Biochemist: The target is the EIIA component of a bacterial ascorbate-specific phosphotransferase system. Its sequence is: MKENRLNIKELLPIERIALNVQANDWEDAVRSVGRLMVDTGVVEEEYIEGMIATTKELGPYIVIAPGVAIPHSRPEDGVITTCLAFARLNPPINFGNEANDPVRVLFALGAMDHSEHVEALKEIAEILTDQDQFDKLLKAETVREITEILYRD

The starting design, a 66-residue minibinder, is: QRRRSLNRESLIRGFIDFFRNYYKLDPKNGGGPISPEEFQAEQEEFLDDIMAKFEENEERRRRRRQ

Predicted starting complex, target first:
């Protein structure tokens, strides 16, 4: 097994973690989490529009589990460096996925290439393998509590 | 409250759908940067890894609830 080059702390620093995000609808929610990526210089402004366009074209497949969506787009839509951003929505928002709505948590993902996309996705997926830890993410009151869960230390 | 819990079947279905739709986004070959055979192998490896972790965590949860 190789040491993971895509460390979750580097992918998802505290500046890209937001709690109590209020959004009017799913587009607004995606723009909110995408703003965290743009404001920290890891994606270009157009990446936000890419994430929205992808979801409109392919449907709400980005809602991959009850309460969880992973907005993303292609590297050429403006990824500067592989990154994640986290937003917890309050109130939850319907994205149109009947099985998994309403969405409570967004993990926005930008990757430079296919390999880094899969590695970043694995970091998210591992969190979702532990129901108790996921429940803690839904209840956390501070960014520190979120990092204690996500950074797995 | 209408929140559903995470479960094995839901996660498998969700990640299969996610992986397949992401594969369609790559414009290089109309479906992805790699061959269909390589894509399928990568998807299987991803799911095997994640489901093994899921089952490990479920066993741990079950023991705590006894």
């Amino acid at each position: 097994m190789k040491e993971n080059r895509l460390n979750i702390k580097e992918l998802l620093p505290i500046e890209r973690i937001a709690l109590n995000v209020q959004a009017n609808d799913w587009e607004d929610a995606v723009r909110s989490v995408g703003r965290l990526m743009v404001d920290t210089g890891v994606v270009e402004e157009e990446y936000i529009e890419g994430m929205i366009a992808t979801t409109k074209e392919l449907g709400p497949y980005i809602v991959i589990a009850p309460g969880v969506a992973i907005p993303h787009s292609r590297p050429e839509d403006g990824v500067i460096t592989t990154c994640l951003a986290f937003a917890r929505l309050n109130p939850p928002i319907n994205f149109g996925n009947e099985a998994n709505d309403p969405v409570r948590v967004l993990f926005a993902l930008g990757a430079m290439d296919h390999s880094e996309h899969v590695e970043a996705l694995k970091e998210i997926a591992e969190i979702l393998t532990d129901q108790d830890q996921f429940d803690k993410l839904l209840k956390a009151e501070t960014v520190r509590e979120i990092t204690e869960i996500l950074y797995r230390d | 409250q209408r929140r559903r819990s995470l479960n094995r079947e839901s996660l498998i279905r969700g990640f299969i759908d996610f992986f397949r739709n992401y594969y369609k986004l790559d414009p290089k070959n109309g479906g992805g940067p790699i061959s269909p055979e390589e894509f399928q192998a990568e998807q299987e490896e991803f799911l095997d890894d994640i489901m093994a972790k899921f089952e490990e965590n479920e066993e741990r949860r079950r023991r705590r609830r006894q």

What is the site like?

Structural biologist: The binder's two helices cover a hydrophobic patch around target Ile64, Ile70, Leu121 and Leu128, bordered by histidines and charged residues. All structures and effects on binding here are computed, not measured. Each mutant is compared with the template, the best design so far.

Biochemist: Binder Tyr22 rests on target His114 and His117, and binder Glu42 hydrogen-bonds to His114. Is Tyr22Ser+Glu42His likely to make the binder stickier?

Structural biologist: No, it is predicted to be unchanged, so the template stays. Ser22 only grazes the target, while His42 keeps the hydrogen bond. The tyrosine ring seems dispensable here.

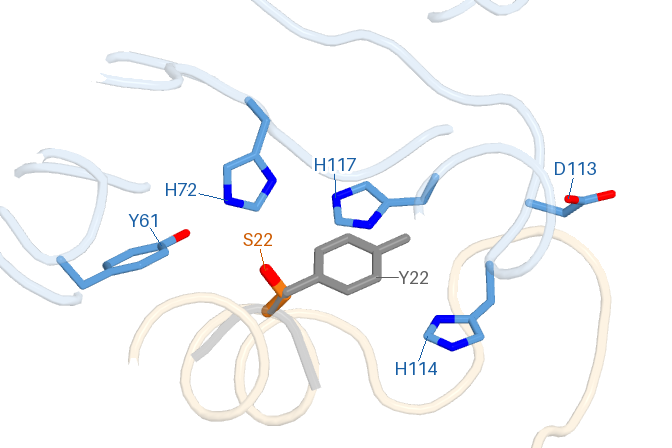
Tyr22Ser near target His72, His114 and His117, with the old side chain gray, the new one orange and target residues blue. Each close-up shows one of several predicted models, with close polar atoms joined by dashes; the text goes by what most predictions agree on, which may be fewer bonds.

Biochemist: Binder Arg4 touches target Pro66 and Ala99, Asn21 meets target Tyr61, and Tyr22 has its histidine contacts. Your verdict on Arg4His+Asn21Ala+Tyr22Val: tighter, looser or the same?

Structural biologist: About the same, as modelled. His4 moves to target Leu138, Ala21 keeps Tyr61, and Val22 finds target His72, perhaps an even trade.

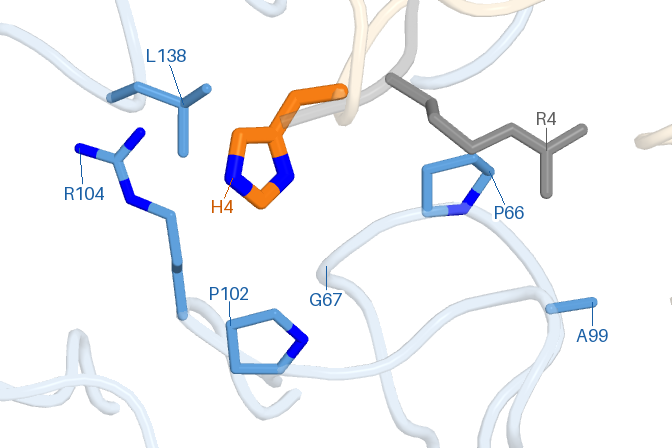
Arg4His near target Pro66, Ala99 and Leu138.

Biochemist: Binder Leu6 nestles against target Leu128, Gln131 and Phe134, and Phe54 against target Thr129. What happens to binding with Leu6Ala+Phe54Ile?

Structural biologist: It is predicted to drop. Ile54 still reaches Thr129, but Ala6 has no lasting contact. Lost hydrophobic packing at position 6 is a plausible cause, though neither substitution is isolated.

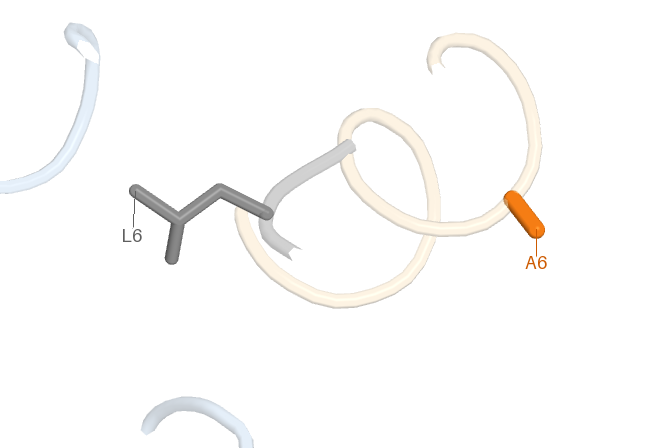
Leu6Ala, with the old binder laid onto the new pose.

Biochemist: I'm thinking about Phe15Ile+Lys53Asn. Phe15 lies on target Ile64, Leu121 and Ala125, and Lys53 on target Thr129. Worth it?

Structural biologist: Not for binding; no change is expected. Ile15 merely brushes Ala125, and Asn53 keeps Thr129. Binder Phe46 and Ile50 pick up target Val118 and Glu126, which may compensate.

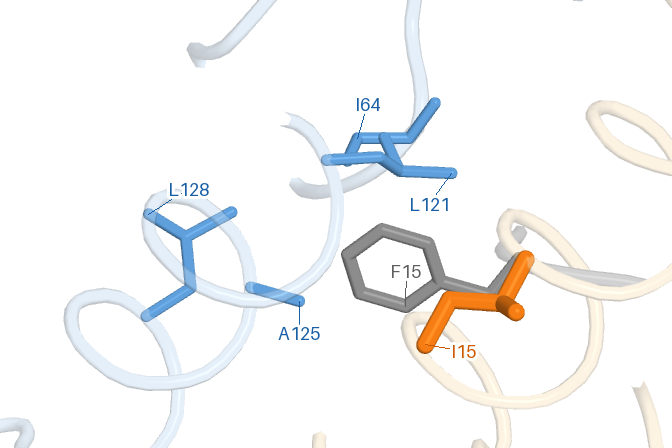
Phe15Ile near target Ile64, Leu121 and Ala125.

Biochemist: Binder Phe18 sits among target Tyr61, Ile62, Ile64, Ile70, His72 and Leu121, with binder Leu6 and Phe54 placed as before. Pick a word for Leu6Ala+Phe18Leu+Phe54His: stronger or weaker?

Structural biologist: Much weaker, by prediction. Ala6 again loses its grip, Leu18 gives up Tyr61 and Ile62, and His54 hydrogen-bonds to the backbone of target Thr129. The losses of hydrophobic surface may add up.

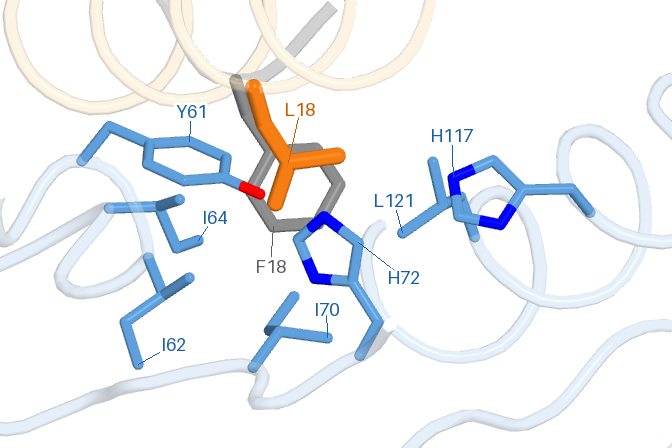
Phe18Leu near target Tyr61, Ile62, Ile70 and Leu121.

Biochemist: Binder Phe15 covers the hydrophobic patch, while Asp17 skims target Tyr61. Frankly, is Phe15Val+Asp17Glu bad news for binding?

Structural biologist: No, the prediction is neutral. Val15 hardly reaches target Ile64, and Glu17 still skims Tyr61. Binder Phe46 and Ile50 again gain contacts, possibly offsetting the missing ring.

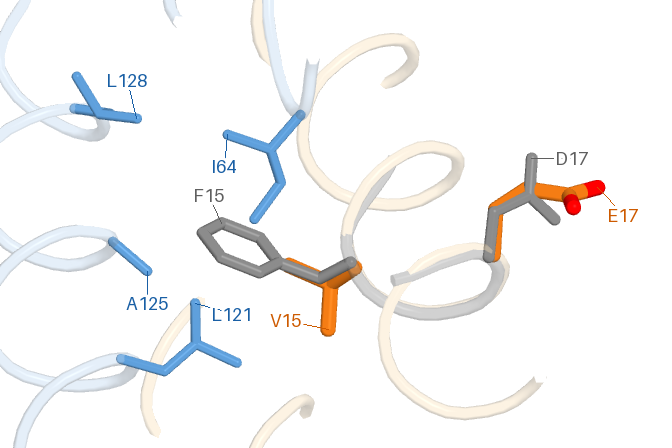
Phe15Val+Asp17Glu with target Ile64, Leu121 and Ala125.

Biochemist: Neither Asn7, in the binder's first helix, nor Asn29, in its loop, has a steady target contact. Is Asn7Trp+Asn29His likely to be stickier?

Structural biologist: Yes, it is predicted to be stickier, and it becomes the template. Trp7 lies against target Ala65, Pro66, Leu128, Gln131 and Phe134, and hydrogen-bonds to the Leu128 backbone. His29 stays out of contact, so the likelier contributor is the indole, which offers both a broad nonpolar face and a hydrogen-bond donor.

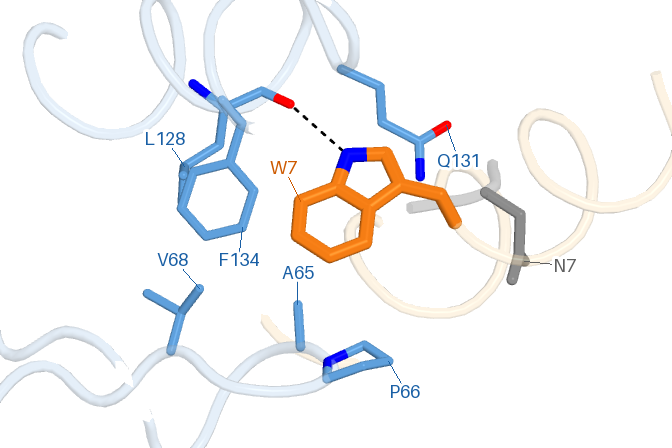
Asn7Trp near target Pro66, Leu128, Gln131 and Phe134.

Biochemist: Binder Phe18 still spans target residues from Tyr61 to Leu121, and Phe54 meets target Thr129. Is Phe18Leu+Phe54Leu tighter, looser or the same?

Structural biologist: The same, as computed. Leu18 loses Tyr61 but keeps target Ile64, Ile70, His72 and Leu121, and Leu54 keeps Thr129. Leucine apparently preserves enough packing here.

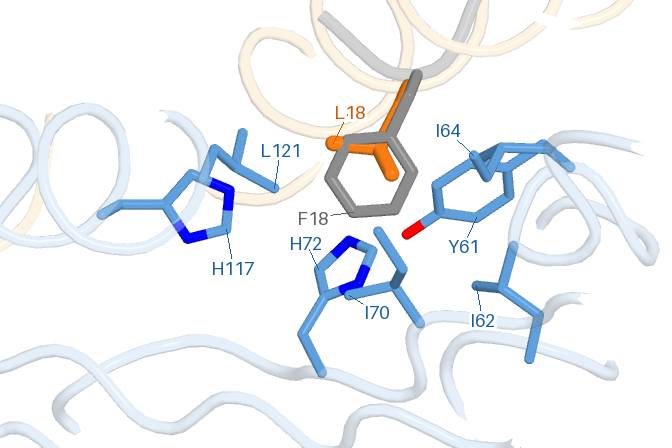
Phe18Leu near target Ile64, Ile70, His72 and Leu121.

Biochemist: With binder Asn21 against target Tyr61 and Phe54 against target Thr129, what happens in Asn21Glu+Phe54Leu?

Structural biologist: Predicted binding goes down. Glu21 touches target Leu58 and Tyr61, Leu54 keeps Thr129, and binder Phe18 loses Tyr61. Since the previous mutant tolerates Leu54, suspicion falls on placing a charge against largely nonpolar side chains.

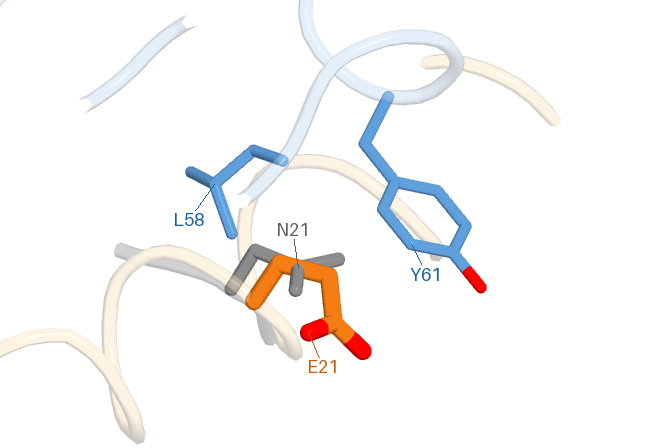
Asn21Glu near target Leu58 and Tyr61.

Biochemist: Binder Tyr22 touches target His117, Phe46 covers target Leu121, Lys122 and Ala125, and Asp49 has no steady partner. Is Tyr22Gln+Phe46Pro+Asp49His worth it?

Structural biologist: Probably not; binding is predicted to fall sharply. Gln22 and His49 hydrogen-bond to target His72 and Glu126, but Pro46 reaches only target Val118. Proline removes the aromatic surface and may distort the second helix.

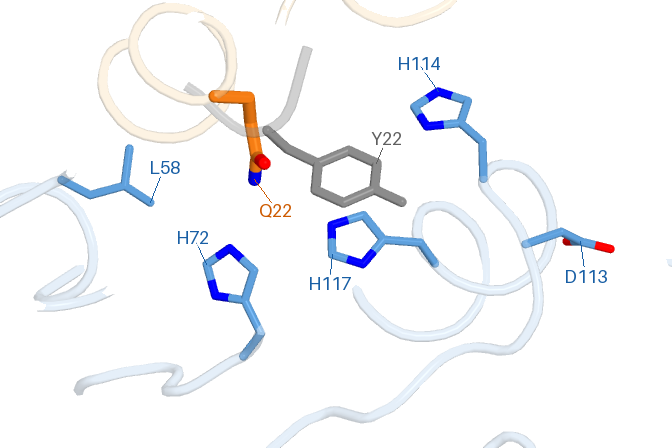
Tyr22Gln near target His72, His114 and His117.

Biochemist: Binder Leu11 rests on target Leu128 and Thr129, and Phe46 on target Leu121, Lys122 and Ala125. Is Leu11Phe+Phe46Leu stronger or weaker?

Structural biologist: Weaker, as modelled. Phe11 spreads onto target Ile64, Ala65 and Ala125, while binder Phe15 loses Ile64 and Ala125, suggesting that the rings compete for room. Leu46 also gives up Leu121 and Ala125, so either substitution could matter.

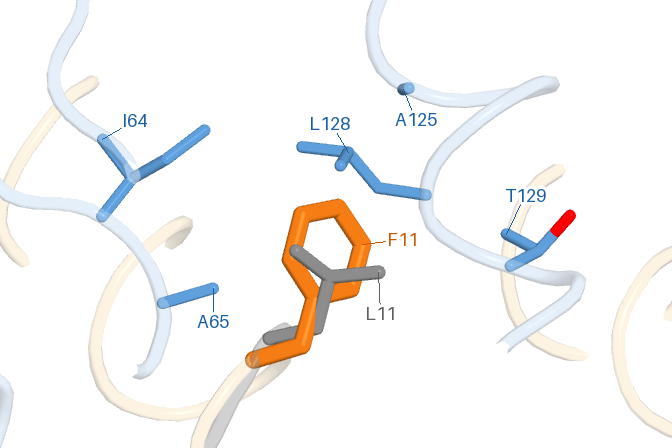
Leu11Phe near target Ile64, Ala125 and Leu128.

Biochemist: Binder Phe15 and Phe18 share target Ile64 and Leu121, and Phe19 touches target Val118. Is Phe15Arg+Phe18Met+Phe19Trp bad news?

Structural biologist: Yes, predicted binding suffers badly, and the pose shifts. Arg15 just brushes Val118, Met18 holds only target His117 and Leu121, and Trp19 finds no stable partner. The hydrophobic patch probably accommodates a charge poorly, especially with neighboring rings changed too.

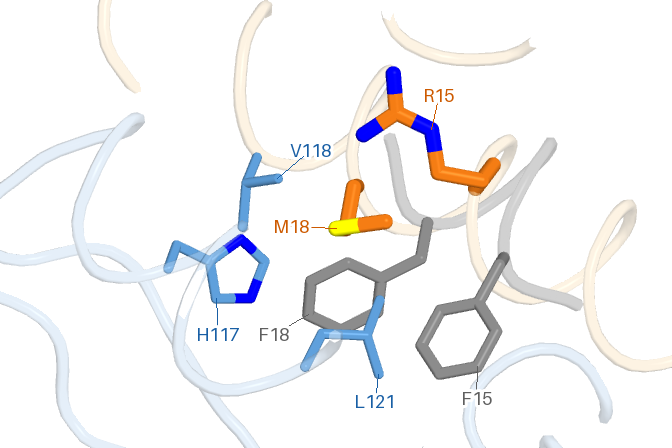
Phe15Arg+Phe18Met near target His117, Val118 and Leu121, with the old binder laid onto the new pose.

Biochemist: Binder Arg4 now grazes target Gln131, while Leu11 sits on target Leu128 and Thr129. Is Arg4Tyr+Leu11Pro likely to be stickier?

Structural biologist: No, it is expected to be far less sticky. Tyr4 makes no steady contact, and Pro11 meets target Ala65, Leu128 and Phe134 in a shifted pose, with binder Trp7 losing Leu128. Proline lacks a backbone amide hydrogen and probably disturbs the first helix.

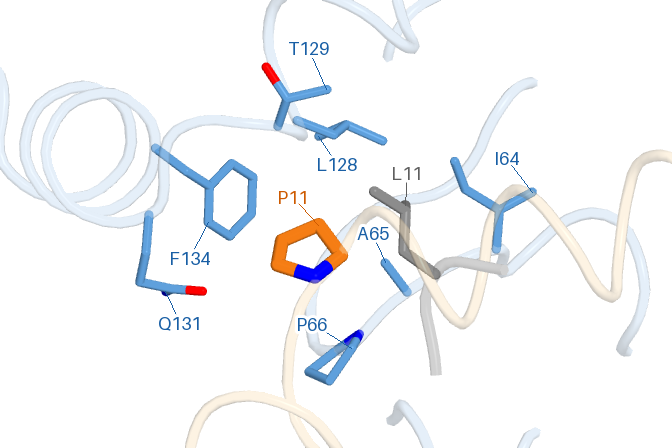
Leu11Pro near target Ala65, Leu128 and Phe134.

Biochemist: Binder Leu25 contacts target Thr54, Leu58, Ser73 and Arg74, and Arg4 has that glancing contact. Your verdict on Arg4His+Leu25Ala?

Structural biologist: Tighter, by prediction, and this is the new template. His4 leans on target Gln131 and hydrogen-bonds to target Asp132. Ala25 loses contact, but binder Tyr22 and Tyr23 gain hydrogen bonds to the target backbone at Ser73 and His117. A smaller side chain may let this end of the helix settle, though His4 could also contribute.

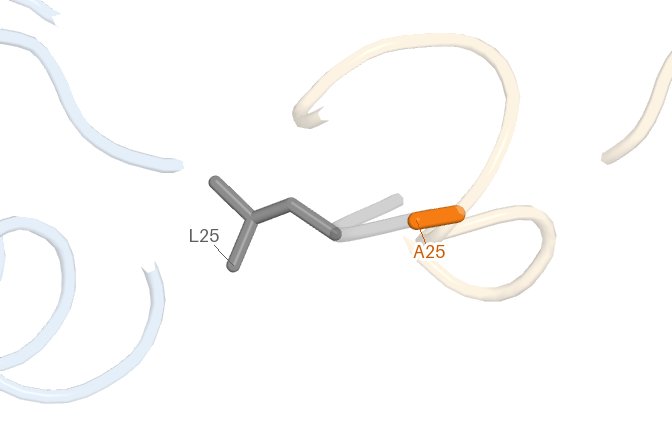
Leu25Ala, with the old binder laid onto the new pose.

Biochemist: Binder Leu11 touches target Leu128, Phe46 sits as before, and Asn57 hydrogen-bonds to target Thr129. What happens with Leu11Phe+Phe46Val+Asn57Asp?

Structural biologist: Predicted binding falls steeply. The binder cannot be placed reliably, so contacts cannot explain the loss.

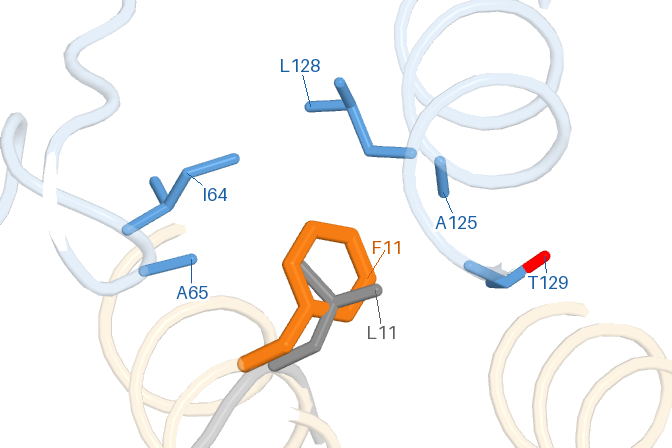
Leu11Phe with target Ile64, Ala125, Leu128 and Thr129.

Biochemist: Binder Gly14 skims target Ile64, Phe15 covers target Ile64, Ile70, Leu121 and Ala125, and Phe54 meets target Thr129. Is Gly14Ser+Phe15Leu+Phe54Met worthwhile?

Structural biologist: Probably not; a large loss is predicted. Ser14 hydrogen-bonds to target Ile64 and Asn100, Leu15 keeps only Ala125, and Met54 retains Thr129. Binder Tyr22 and Tyr23 lose their new hydrogen bonds. The starting design tolerates smaller residues at 15, so crowding at 14 may matter, or this template may depend more on the ring.

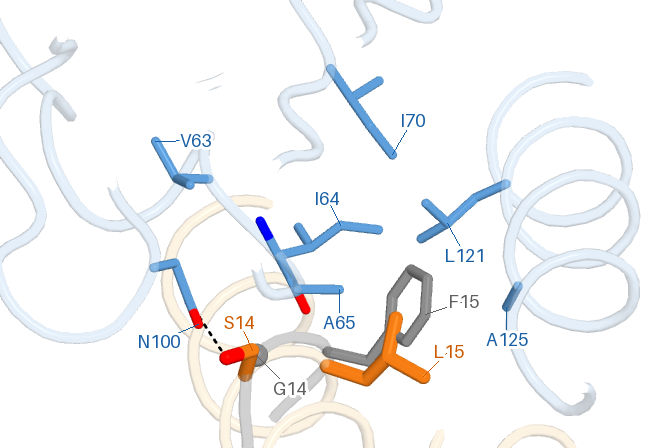
Gly14Ser+Phe15Leu near target Ile64, Asn100 and Ala125.

Biochemist: Binder Ser10 touches target Pro66, and Phe18 contacts target Tyr61, Ile70, His72, His117 and Leu121. Ser10Phe+Phe18Leu: stronger or weaker?

Structural biologist: Weaker, as computed. Phe10 adds target Ala65, and Leu18 trades Tyr61 and His117 for target Ile64. Binder Trp7 and Phe15 lose packing against target Leu128 and Leu121. Leu18 is tolerated in an earlier template, so bulk at 10 may be unsettling its neighbors.

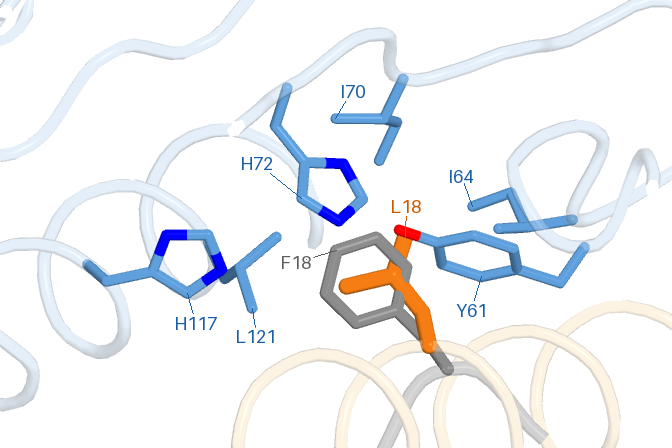
Phe18Leu near target Tyr61, Ile64, His72 and His117.

Biochemist: Binder Phe19 now only brushes target Val118 and Leu121, Asn21 touches target Tyr61, and Asp49 forms a salt bridge with target Lys122. Is Phe19Met+Asn21Ala+Asp49Phe bad news?

Structural biologist: No, good news: predicted binding rises, and this becomes the template. Met19 remains marginal, Ala21 touches target Leu58 and Tyr61, and Phe49 lies against Lys122, perhaps along its hydrocarbon stem. Binder Phe15 also gains target Ile124 and Leu128. Better nonpolar packing is plausible, but no single substitution can take the credit.

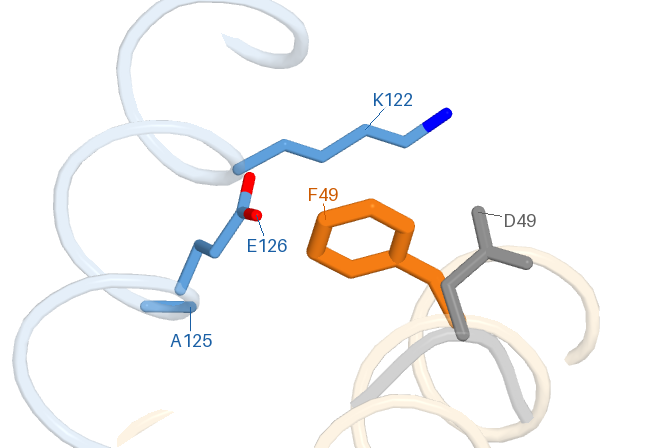
Asp49Phe near target Lys122, Ala125 and Glu126.

Biochemist: Which design is best overall?

Structural biologist: That one, which carries Arg4His+Asn7Trp+Phe19Met+Asn21Ala+Leu25Ala+Asn29His+Asp49Phe. It is predicted to bind far better than the start, with a confidently modelled interface. Its sequence is: QRRHSLWRESLIRGFIDFMRAYYKADPKHGGGPISPEEFQAEQEEFLDFIMAKFEENEERRRRRRQ

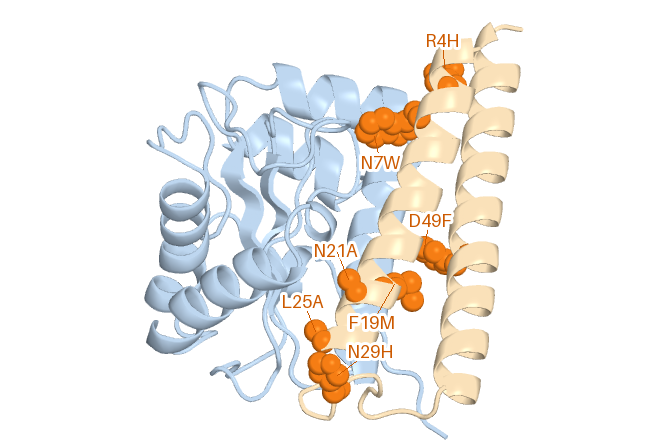
The final complex, with the target pale blue, the binder pale orange and side chains that differ from the start as orange spheres.

Biochemist: So what does this target want from a binder?

Structural biologist: The predictions favor a hydrophobic stripe along the first helix: tryptophan at 7 beside target Pro66 and Phe134, leucine at 11 on target Leu128, and phenylalanines at 15 and 18 over target Ile64, Ile70 and Leu121. Smaller hydrophobic residues at 15 and 18 pass only in some combinations. Alanines at 21 and 25 and histidine at 4 accompany gains, though none is tested alone.

On the second helix, they favor phenylalanines at 46 and 49 around target Lys122. Polar partners line the edge: binder Glu42, Glu45, Lys53, Asn57 and Arg60 pair with target His114, Lys122, Glu126, Thr129 and Asp130, respectively.

Judging from combined substitutions, the predictions argue against proline in either helix, charge at 15 or 21, bulky rings at 10 or 11, trimming Leu6 or Phe46, and possibly enlarging Gly14.